The target is a DUF6455 domain-containing protein from Rhodobacterales, possibly a single domain of it. Its site is a mostly helical surface with aromatic and aliphatic side chains bordered by charged ones.

Target sequence: MQSLGDPLYHFRLMARMGKAVGADLTSAFAAGEISHADWAAMITRCRGCGAPDLCEAFLSANDRAEAPVPGCRNADALLQLKDRSA

The starting design is a 94-residue minibinder: SLKEKRELLELLEEALKTDDNDEFLNLLYLIRLYVVAMRDKGVKDKEFIKKVISKLKEIKEMVKNNPEKYRKDYDQNIKLIDSIISIAEEILKN

Here is the predicted structure of the unmutated complex.
Amino acid sequence: MQSLGDPLYHFRLMARMGKAVGADLTSAFAAGEISHADWAAMITRCRGCGAPDLCEAFLSANDRAEAPVPGCRNADALLQLKDRSA
Amino acid sequence: SLKEKRELLELLEEALKTDDNDEFLNLLYLIRLYVVAMRDKGVKDKEFIKKVISKLKEIKEMVKNNPEKYRKDYDQNIKLIDSIISIAEEILKN
């Protein structure tokens, strides 16, 4: 069984990435736009990412972006949330 | 596993420390994920689960004692904490 990354570190990276691309995960979850199951899947995918340092470097260089860092396992989910906000 | 237990305790401690209400609410959902997973896996360590329940009650009292800090999401926070306690209590009974 593959070891999952640190939950706090990945949780915070995922939240930062959502904010950067215009998909505020905290607001979407609070508004009922994502379910408990959706949340669980997203955080588990992020914790399974082998390259959180690339995600952090991307976020350090970009306050805003049109899409998540290449290889982000939550890119589709984040872009769907962004499109719904439009 | 011992890793999952350590991670859950870390999440509970962070919920007590954070000053960001959106982070707090999302931490509660993450805590819930861990407790649900432990129930579904049939975790038998009742002493650990009692410790988790004790920390959850501490977090609940913090929210109740600071209603202005948590005003925006007060009912949601209390309801979520009570839900997690209920799930943890199921583990103790099985």

Its first two helices face the target. Each variant mutates the current lead, the best binder so far, which is initially this design. Every structure here, and every gain, loss or lack of change in binding, is a computational estimate rather than a measurement.

What do R32S and Y34W do, given that Arg32 rests against target His36 and Tyr34 hydrogen-bonds to target Arg47?

Prediction: The variant is expected to bind worse, and has no reliable pose. Serine may be too short, or tryptophan may miss tyrosine's hydrogen bond.

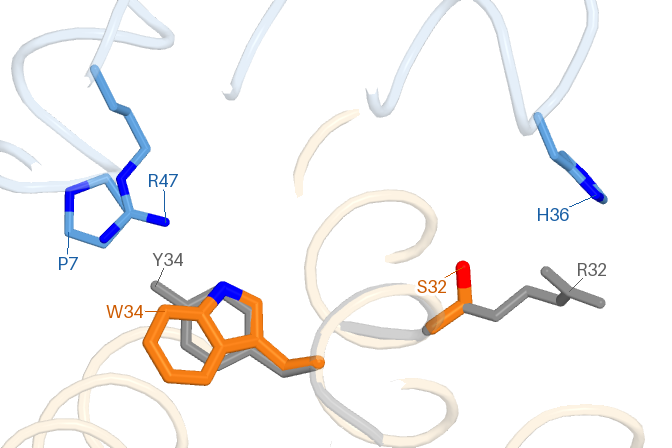
Y34W and R32S overlaid on the lead's pose, with old side chains gray, new ones orange, and target Pro7, His36 and Arg47 blue. The close-ups each come from a single predicted structure, whose polar contacts are dashed; the text counts only contacts that most of the models share.

In helix 2, Tyr29 lies against target Phe29, His36 and Trp39. How does Y29V fare?

Prediction: Computed affinity falls, and the binder's placement becomes uncertain. Valine is probably too short to reach these rings, and its branching suits helices poorly.

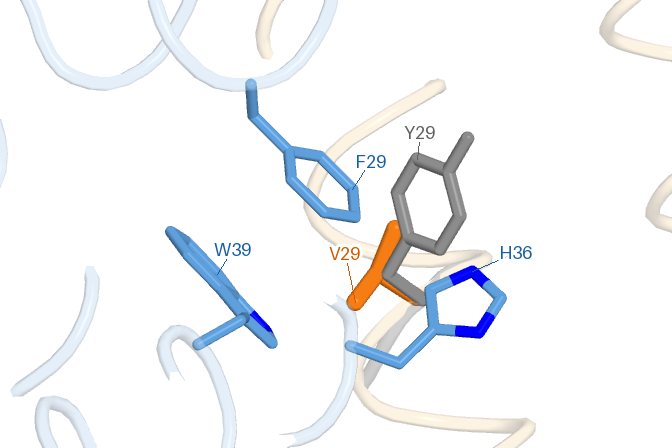
Y29V overlaid on the lead's pose, with target Phe29, His36 and Trp39.

Glu7 touches target Pro7 and forms a salt bridge with target Arg47. What follows from E7F plus R32Q, beside target His36?

Prediction: The pair is predicted to impair binding, leaving the contacts unresolved. Phenylalanine cannot keep the salt bridge, though either mutation could be responsible.

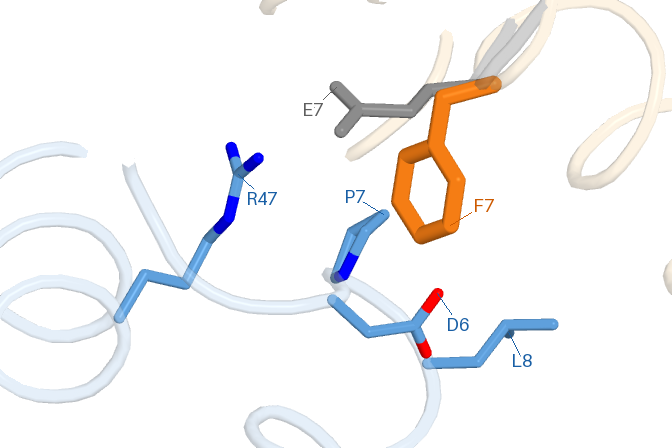
E7F overlaid on the lead's pose, with target Asp6, Pro7, Leu8 and Arg47.

What about D22S and Y34D, replacing residues that meet target Thr26 and Arg47, respectively?

Prediction: Modelled affinity falls, with no dependable arrangement of the chains. Aspartate complements arginine's charge but may lack tyrosine's reach; the serine's share is unknown.

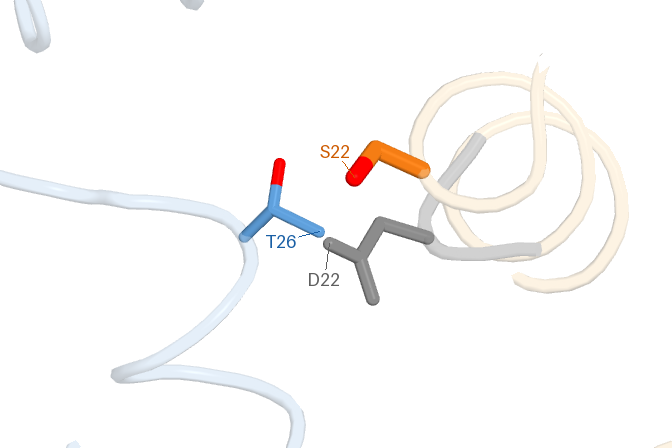
D22S beside target Thr26.

How does R32L alone affect binding, where arginine leans on target His36?

Prediction: This variant is expected to bind worse and cannot be placed reliably. Arginine's length or charge may matter here, and leucine supplies neither.

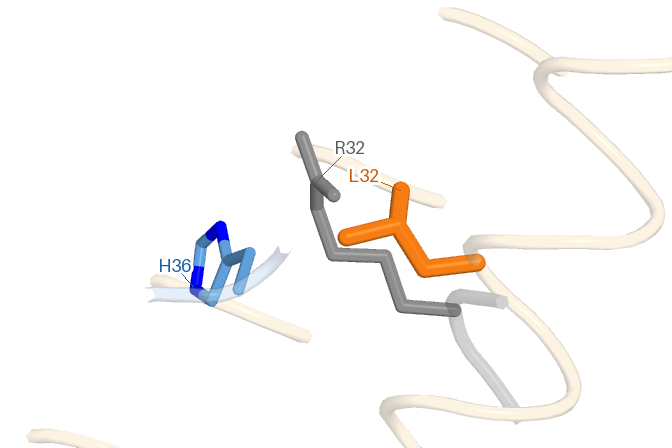
R32L overlaid on the lead's pose, with target His36.

Glu14 in helix 1 touches target Leu8 and pairs with target Arg12. What does E14D do?

Prediction: Computed affinity falls, and the pose is unclear. Aspartate keeps the charge but is one carbon shorter, suggesting that the salt bridge depends on reach.

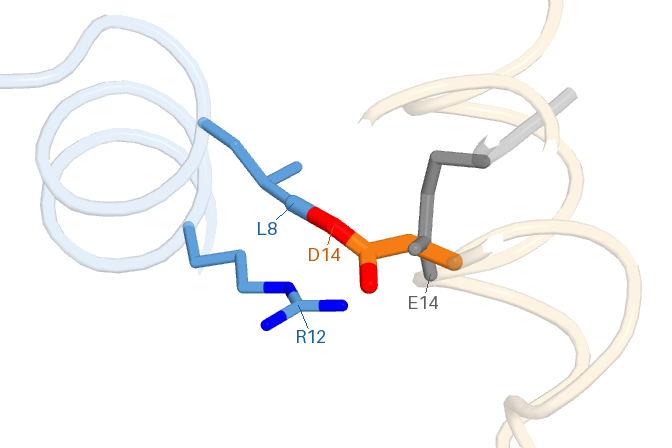
E14D with target Leu8 and Arg12.

Lys3 hydrogen-bonds to the backbone of target Leu4, and Leu27 meets target Phe11. How do K3Q and L27Y fare?

Prediction: Together they are predicted to impair binding. No trustworthy complex emerges, though tyrosine might crowd target Phe11.

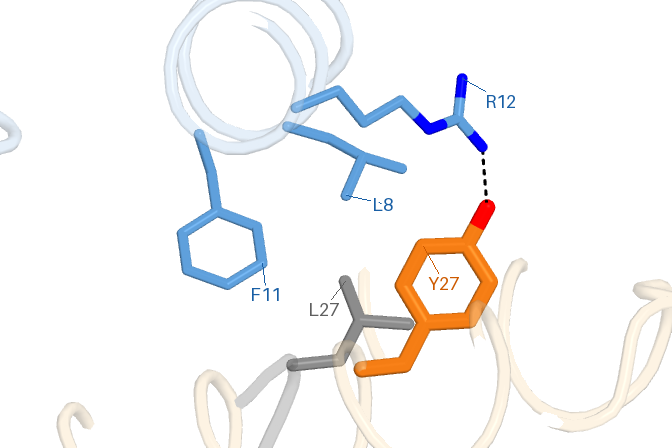
L27Y with target Leu8, Phe11 and Arg12.

What if L27Y accompanies N26Q, whose original asparagine touches target Phe11 and Trp39 and hydrogen-bonds to target Thr26?

Prediction: The variant is expected to bind worse, with uncertain geometry. Enlarging neighbouring residues may overfill the interface, but neither mutation is tested alone.

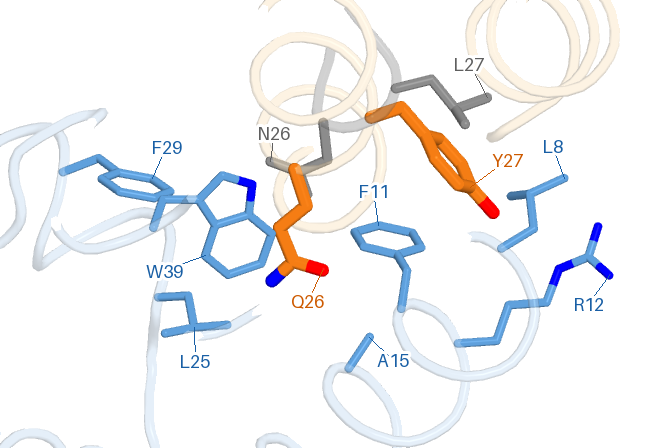
N26Q and L27Y with target Leu8, Phe11, Arg12, Ala15, Leu25, Phe29 and Trp39.

Glu23 touches target Phe11 and pairs with target Arg12. What comes of E23D with R32M, next to target His36?

Prediction: Estimated affinity falls, and the new contacts are undetermined. Losing Arg32 could suffice, judging by R32L.

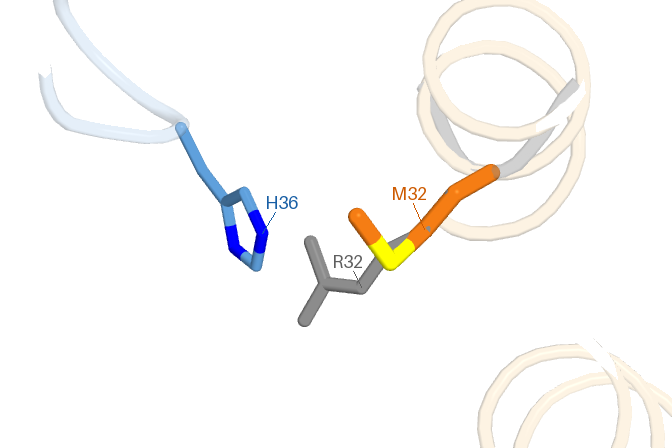
R32M overlaid on the lead's pose, with target His36.

How do R32E and L33I behave, where the original residues contact target His36 and Ala40, respectively?

Prediction: They are predicted to impair binding and yield no convincing pose. The charge reversal or isoleucine's weaker preference for helices could contribute.

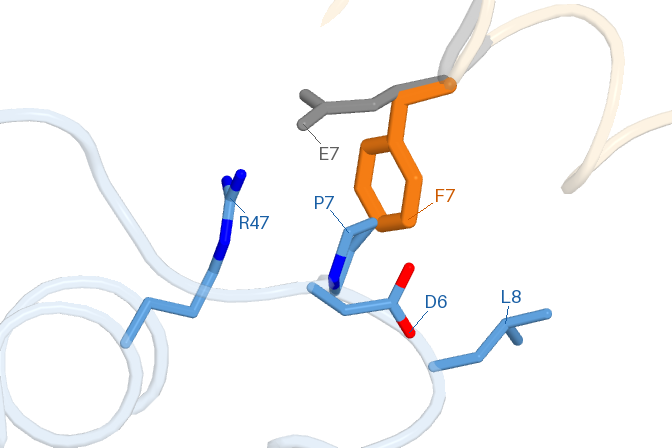
E7F overlaid on the lead's pose, with target Asp6, Pro7, Leu8 and Arg47.



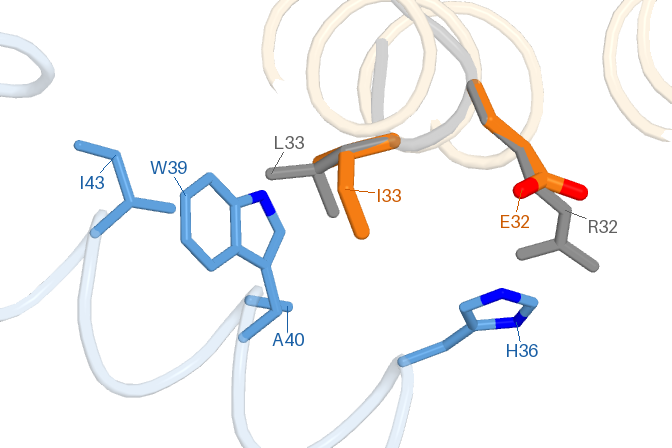
L33I and R32E overlaid on the lead's pose, with target His36, Trp39, Ala40 and Ile43.

What of E7F with D22P, the variant tried just before that pair, which replaces the partners of target Arg47 and Thr26?

Prediction: Computed affinity falls, without a settled placement. The missing salt bridge or proline's constraint on the backbone may be the cause.

Glu7 and Glu14 form salt bridges with target Arg47 and Arg12, respectively. What happens with E7W and E14D?

Prediction: The variant is expected to bind worse, and its interface is unresolved. E14D is unfavourable alone, so tryptophan's own effect is unclear.

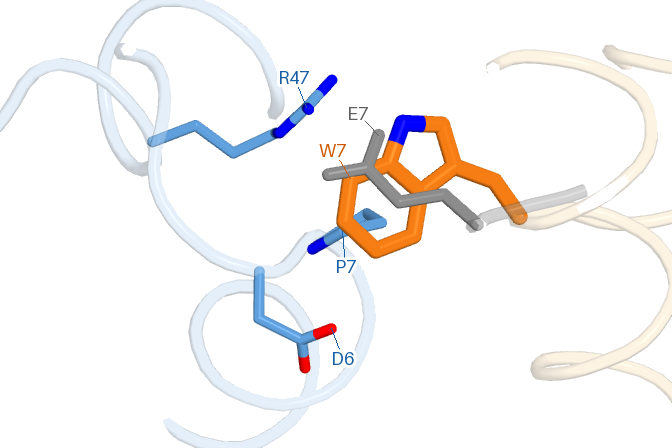
E7W with target Asp6, Pro7 and Arg47.

Leu30 in helix 2 nestles against target Pro7 and Ile43. What does L30M do?

Prediction: Modelled affinity falls, and no clear binding mode remains. Flexible methionine may fill this hydrophobic space less snugly than leucine.

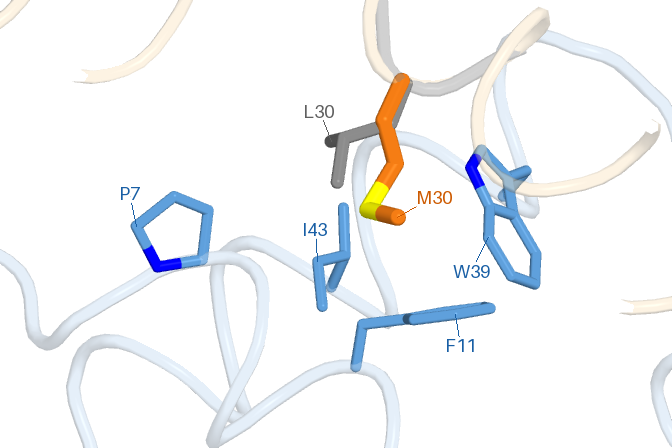
L30M overlaid on the lead's pose, with target Pro7, Phe11, Trp39 and Ile43.

Neither Asp73, in a loop, nor Gln76, in helix 4, contacts the target consistently. How do D73Y and Q76V fare?

Prediction: The variant is predicted to bind better and becomes the current lead. Tyr73 lies against target Thr26, Ser27 and Ala30, and Val76 also meets that alanine. The added nonpolar contact probably helps, though the credit cannot be divided.

The pose also shifts. Binder Asp22 pairs with target Lys19, binder Leu25 reaches target Thr26, and binder Tyr29 hydrogen-bonds to the backbone of target His36. In helix 1, Lys3 leaves target Leu4 and Arg47, and Glu7 loses target Pro7.

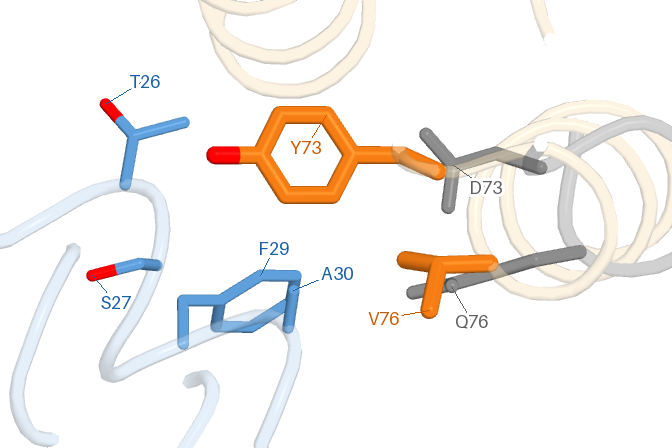
D73Y and Q76V with target Thr26, Ser27, Phe29 and Ala30.

Besides that hydrogen bond, Tyr29 now touches target Phe29, His36, Trp39 and Ile43. What does Y29L do?

Prediction: Computed affinity rises sharply, making this the current lead. Leu29 keeps only target Phe29 and Trp39. Leucine may fit these rings more comfortably than bulky tyrosine while offering reach that valine, tried in the starting design, lacks.

Binder Lys3 and Glu7 regain their earlier contacts, while binder Leu30, Leu33 and Tyr73 lose target Leu8, Ile43 and Ser27, respectively.

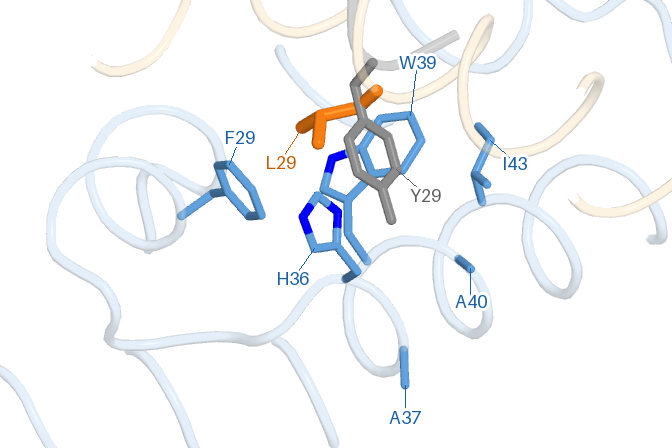
Y29L with target Phe29, His36, Ala37, Trp39, Ala40 and Ile43.

Lys3 again bonds to the backbone of target Leu4, near the like charge of target Arg47. What is the effect of K3N?

Prediction: Estimated affinity is about the same, so the lead keeps lysine. Asn3 makes no lasting target contact; losing the hydrogen bond and relieving repulsion may cancel out.

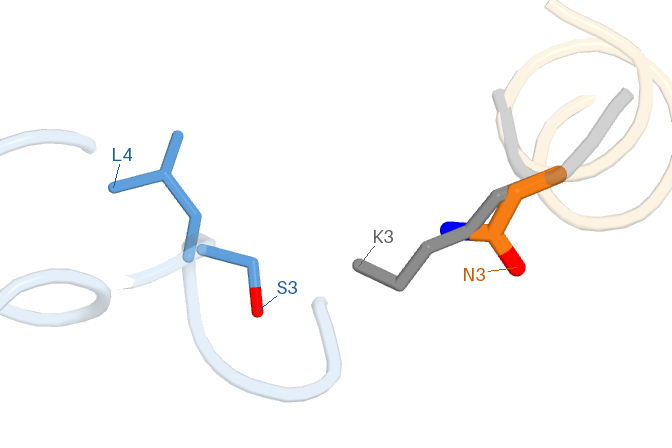
K3N with target Ser3 and Leu4.

Leu80 in helix 4 only grazes target His36. How does L80T fare?

Prediction: Modelled binding is essentially unchanged, and the mutation is not kept. Thr80 just brushes target Phe29 and His36, so the position is probably too peripheral to matter much.

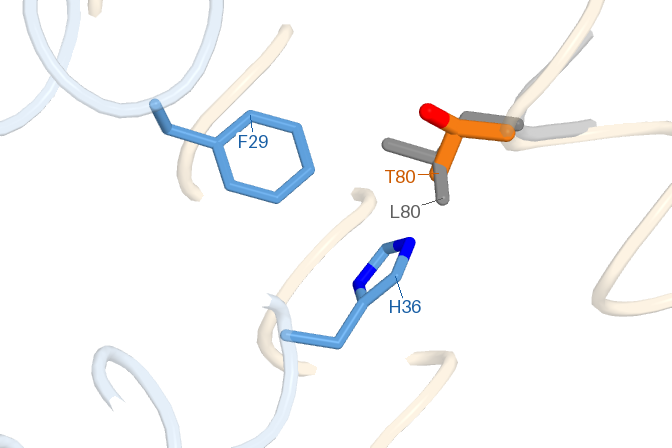
L80T with target Phe29 and His36.

Leu11 meets target Pro7 and Leu8, while Glu23 lies against target Phe11 and Arg12, forming a salt bridge with the latter. What do L11I and E23D do?

Prediction: They are predicted to improve binding, and both enter the current lead. Ile11 keeps the same partners, and Asp23 retains target Phe11 and the salt bridge but no longer packs against the arginine. Binder Lys3 loses its hydrogen bond, and binder Leu33 leaves target Ala40. These contacts do not explain the gain. Neither mutation is isolated, and E23D also appears in the unfavourable variant with R32M.

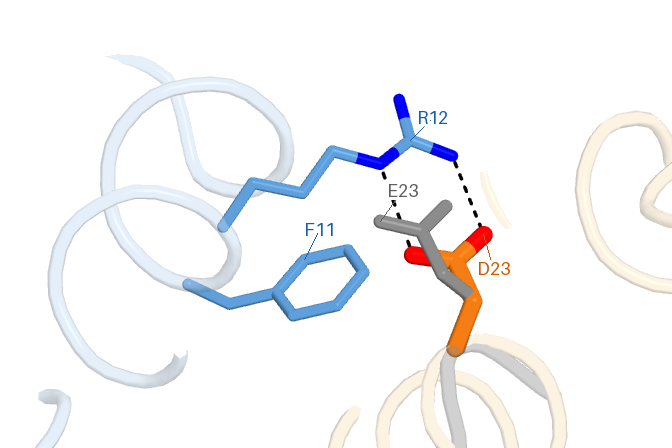
E23D with target Phe11 and Arg12.

The best design carries L11I, E23D, Y29L, D73Y and Q76V, and is predicted to bind far better than the start, with a confidently modelled interface.

Final sequence: SLKEKRELLEILEEALKTDDNDDFLNLLLLIRLYVVAMRDKGVKDKEFIKKVISKLKEIKEMVKNNPEKYRKYYDVNIKLIDSIISIAEEILKN

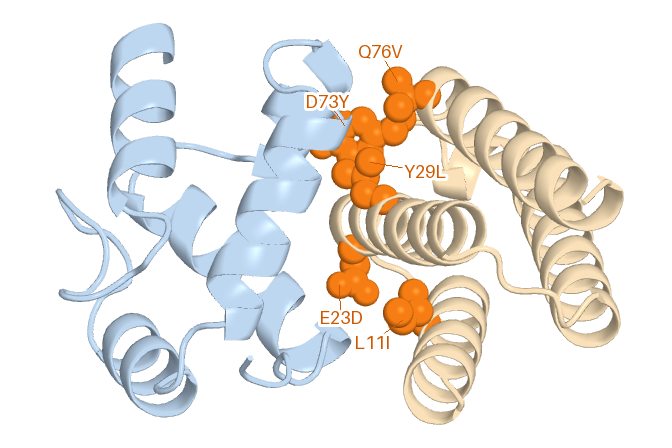
The final complex, with the target pale blue, the binder pale orange and side chains that differ from the start as orange spheres.

For this target, the predictions favor a closely fitted hydrophobic centre on helix 2: Leu29 against target Phe29 and Trp39, Leu27 against target Phe11, and Leu30 against target Pro7, Phe11 and Trp39. Among them, binder Asn26 hydrogen-bonds to target Thr26. The binder's Tyr73 and Val76 together extend the interface over target Ala30, while its aliphatic Ile11 covers target Pro7 and Leu8.

Around this centre, they favor acidic binder residues facing basic ones: Glu7 at target Arg47, Glu14 and Asp23 at target Arg12, and Asp22 at target Lys19. They also support keeping binder Arg32 beside target His36 and binder Tyr34 bonded to target Arg47.

Single mutations argue against valine or tyrosine at binder position 29, methionine at 30, leucine at 32 and aspartate at 14. Aromatic residues at 7 or 27, glutamine at 26 and replacements for Tyr34 also look unfavourable, though that evidence comes only from paired mutations.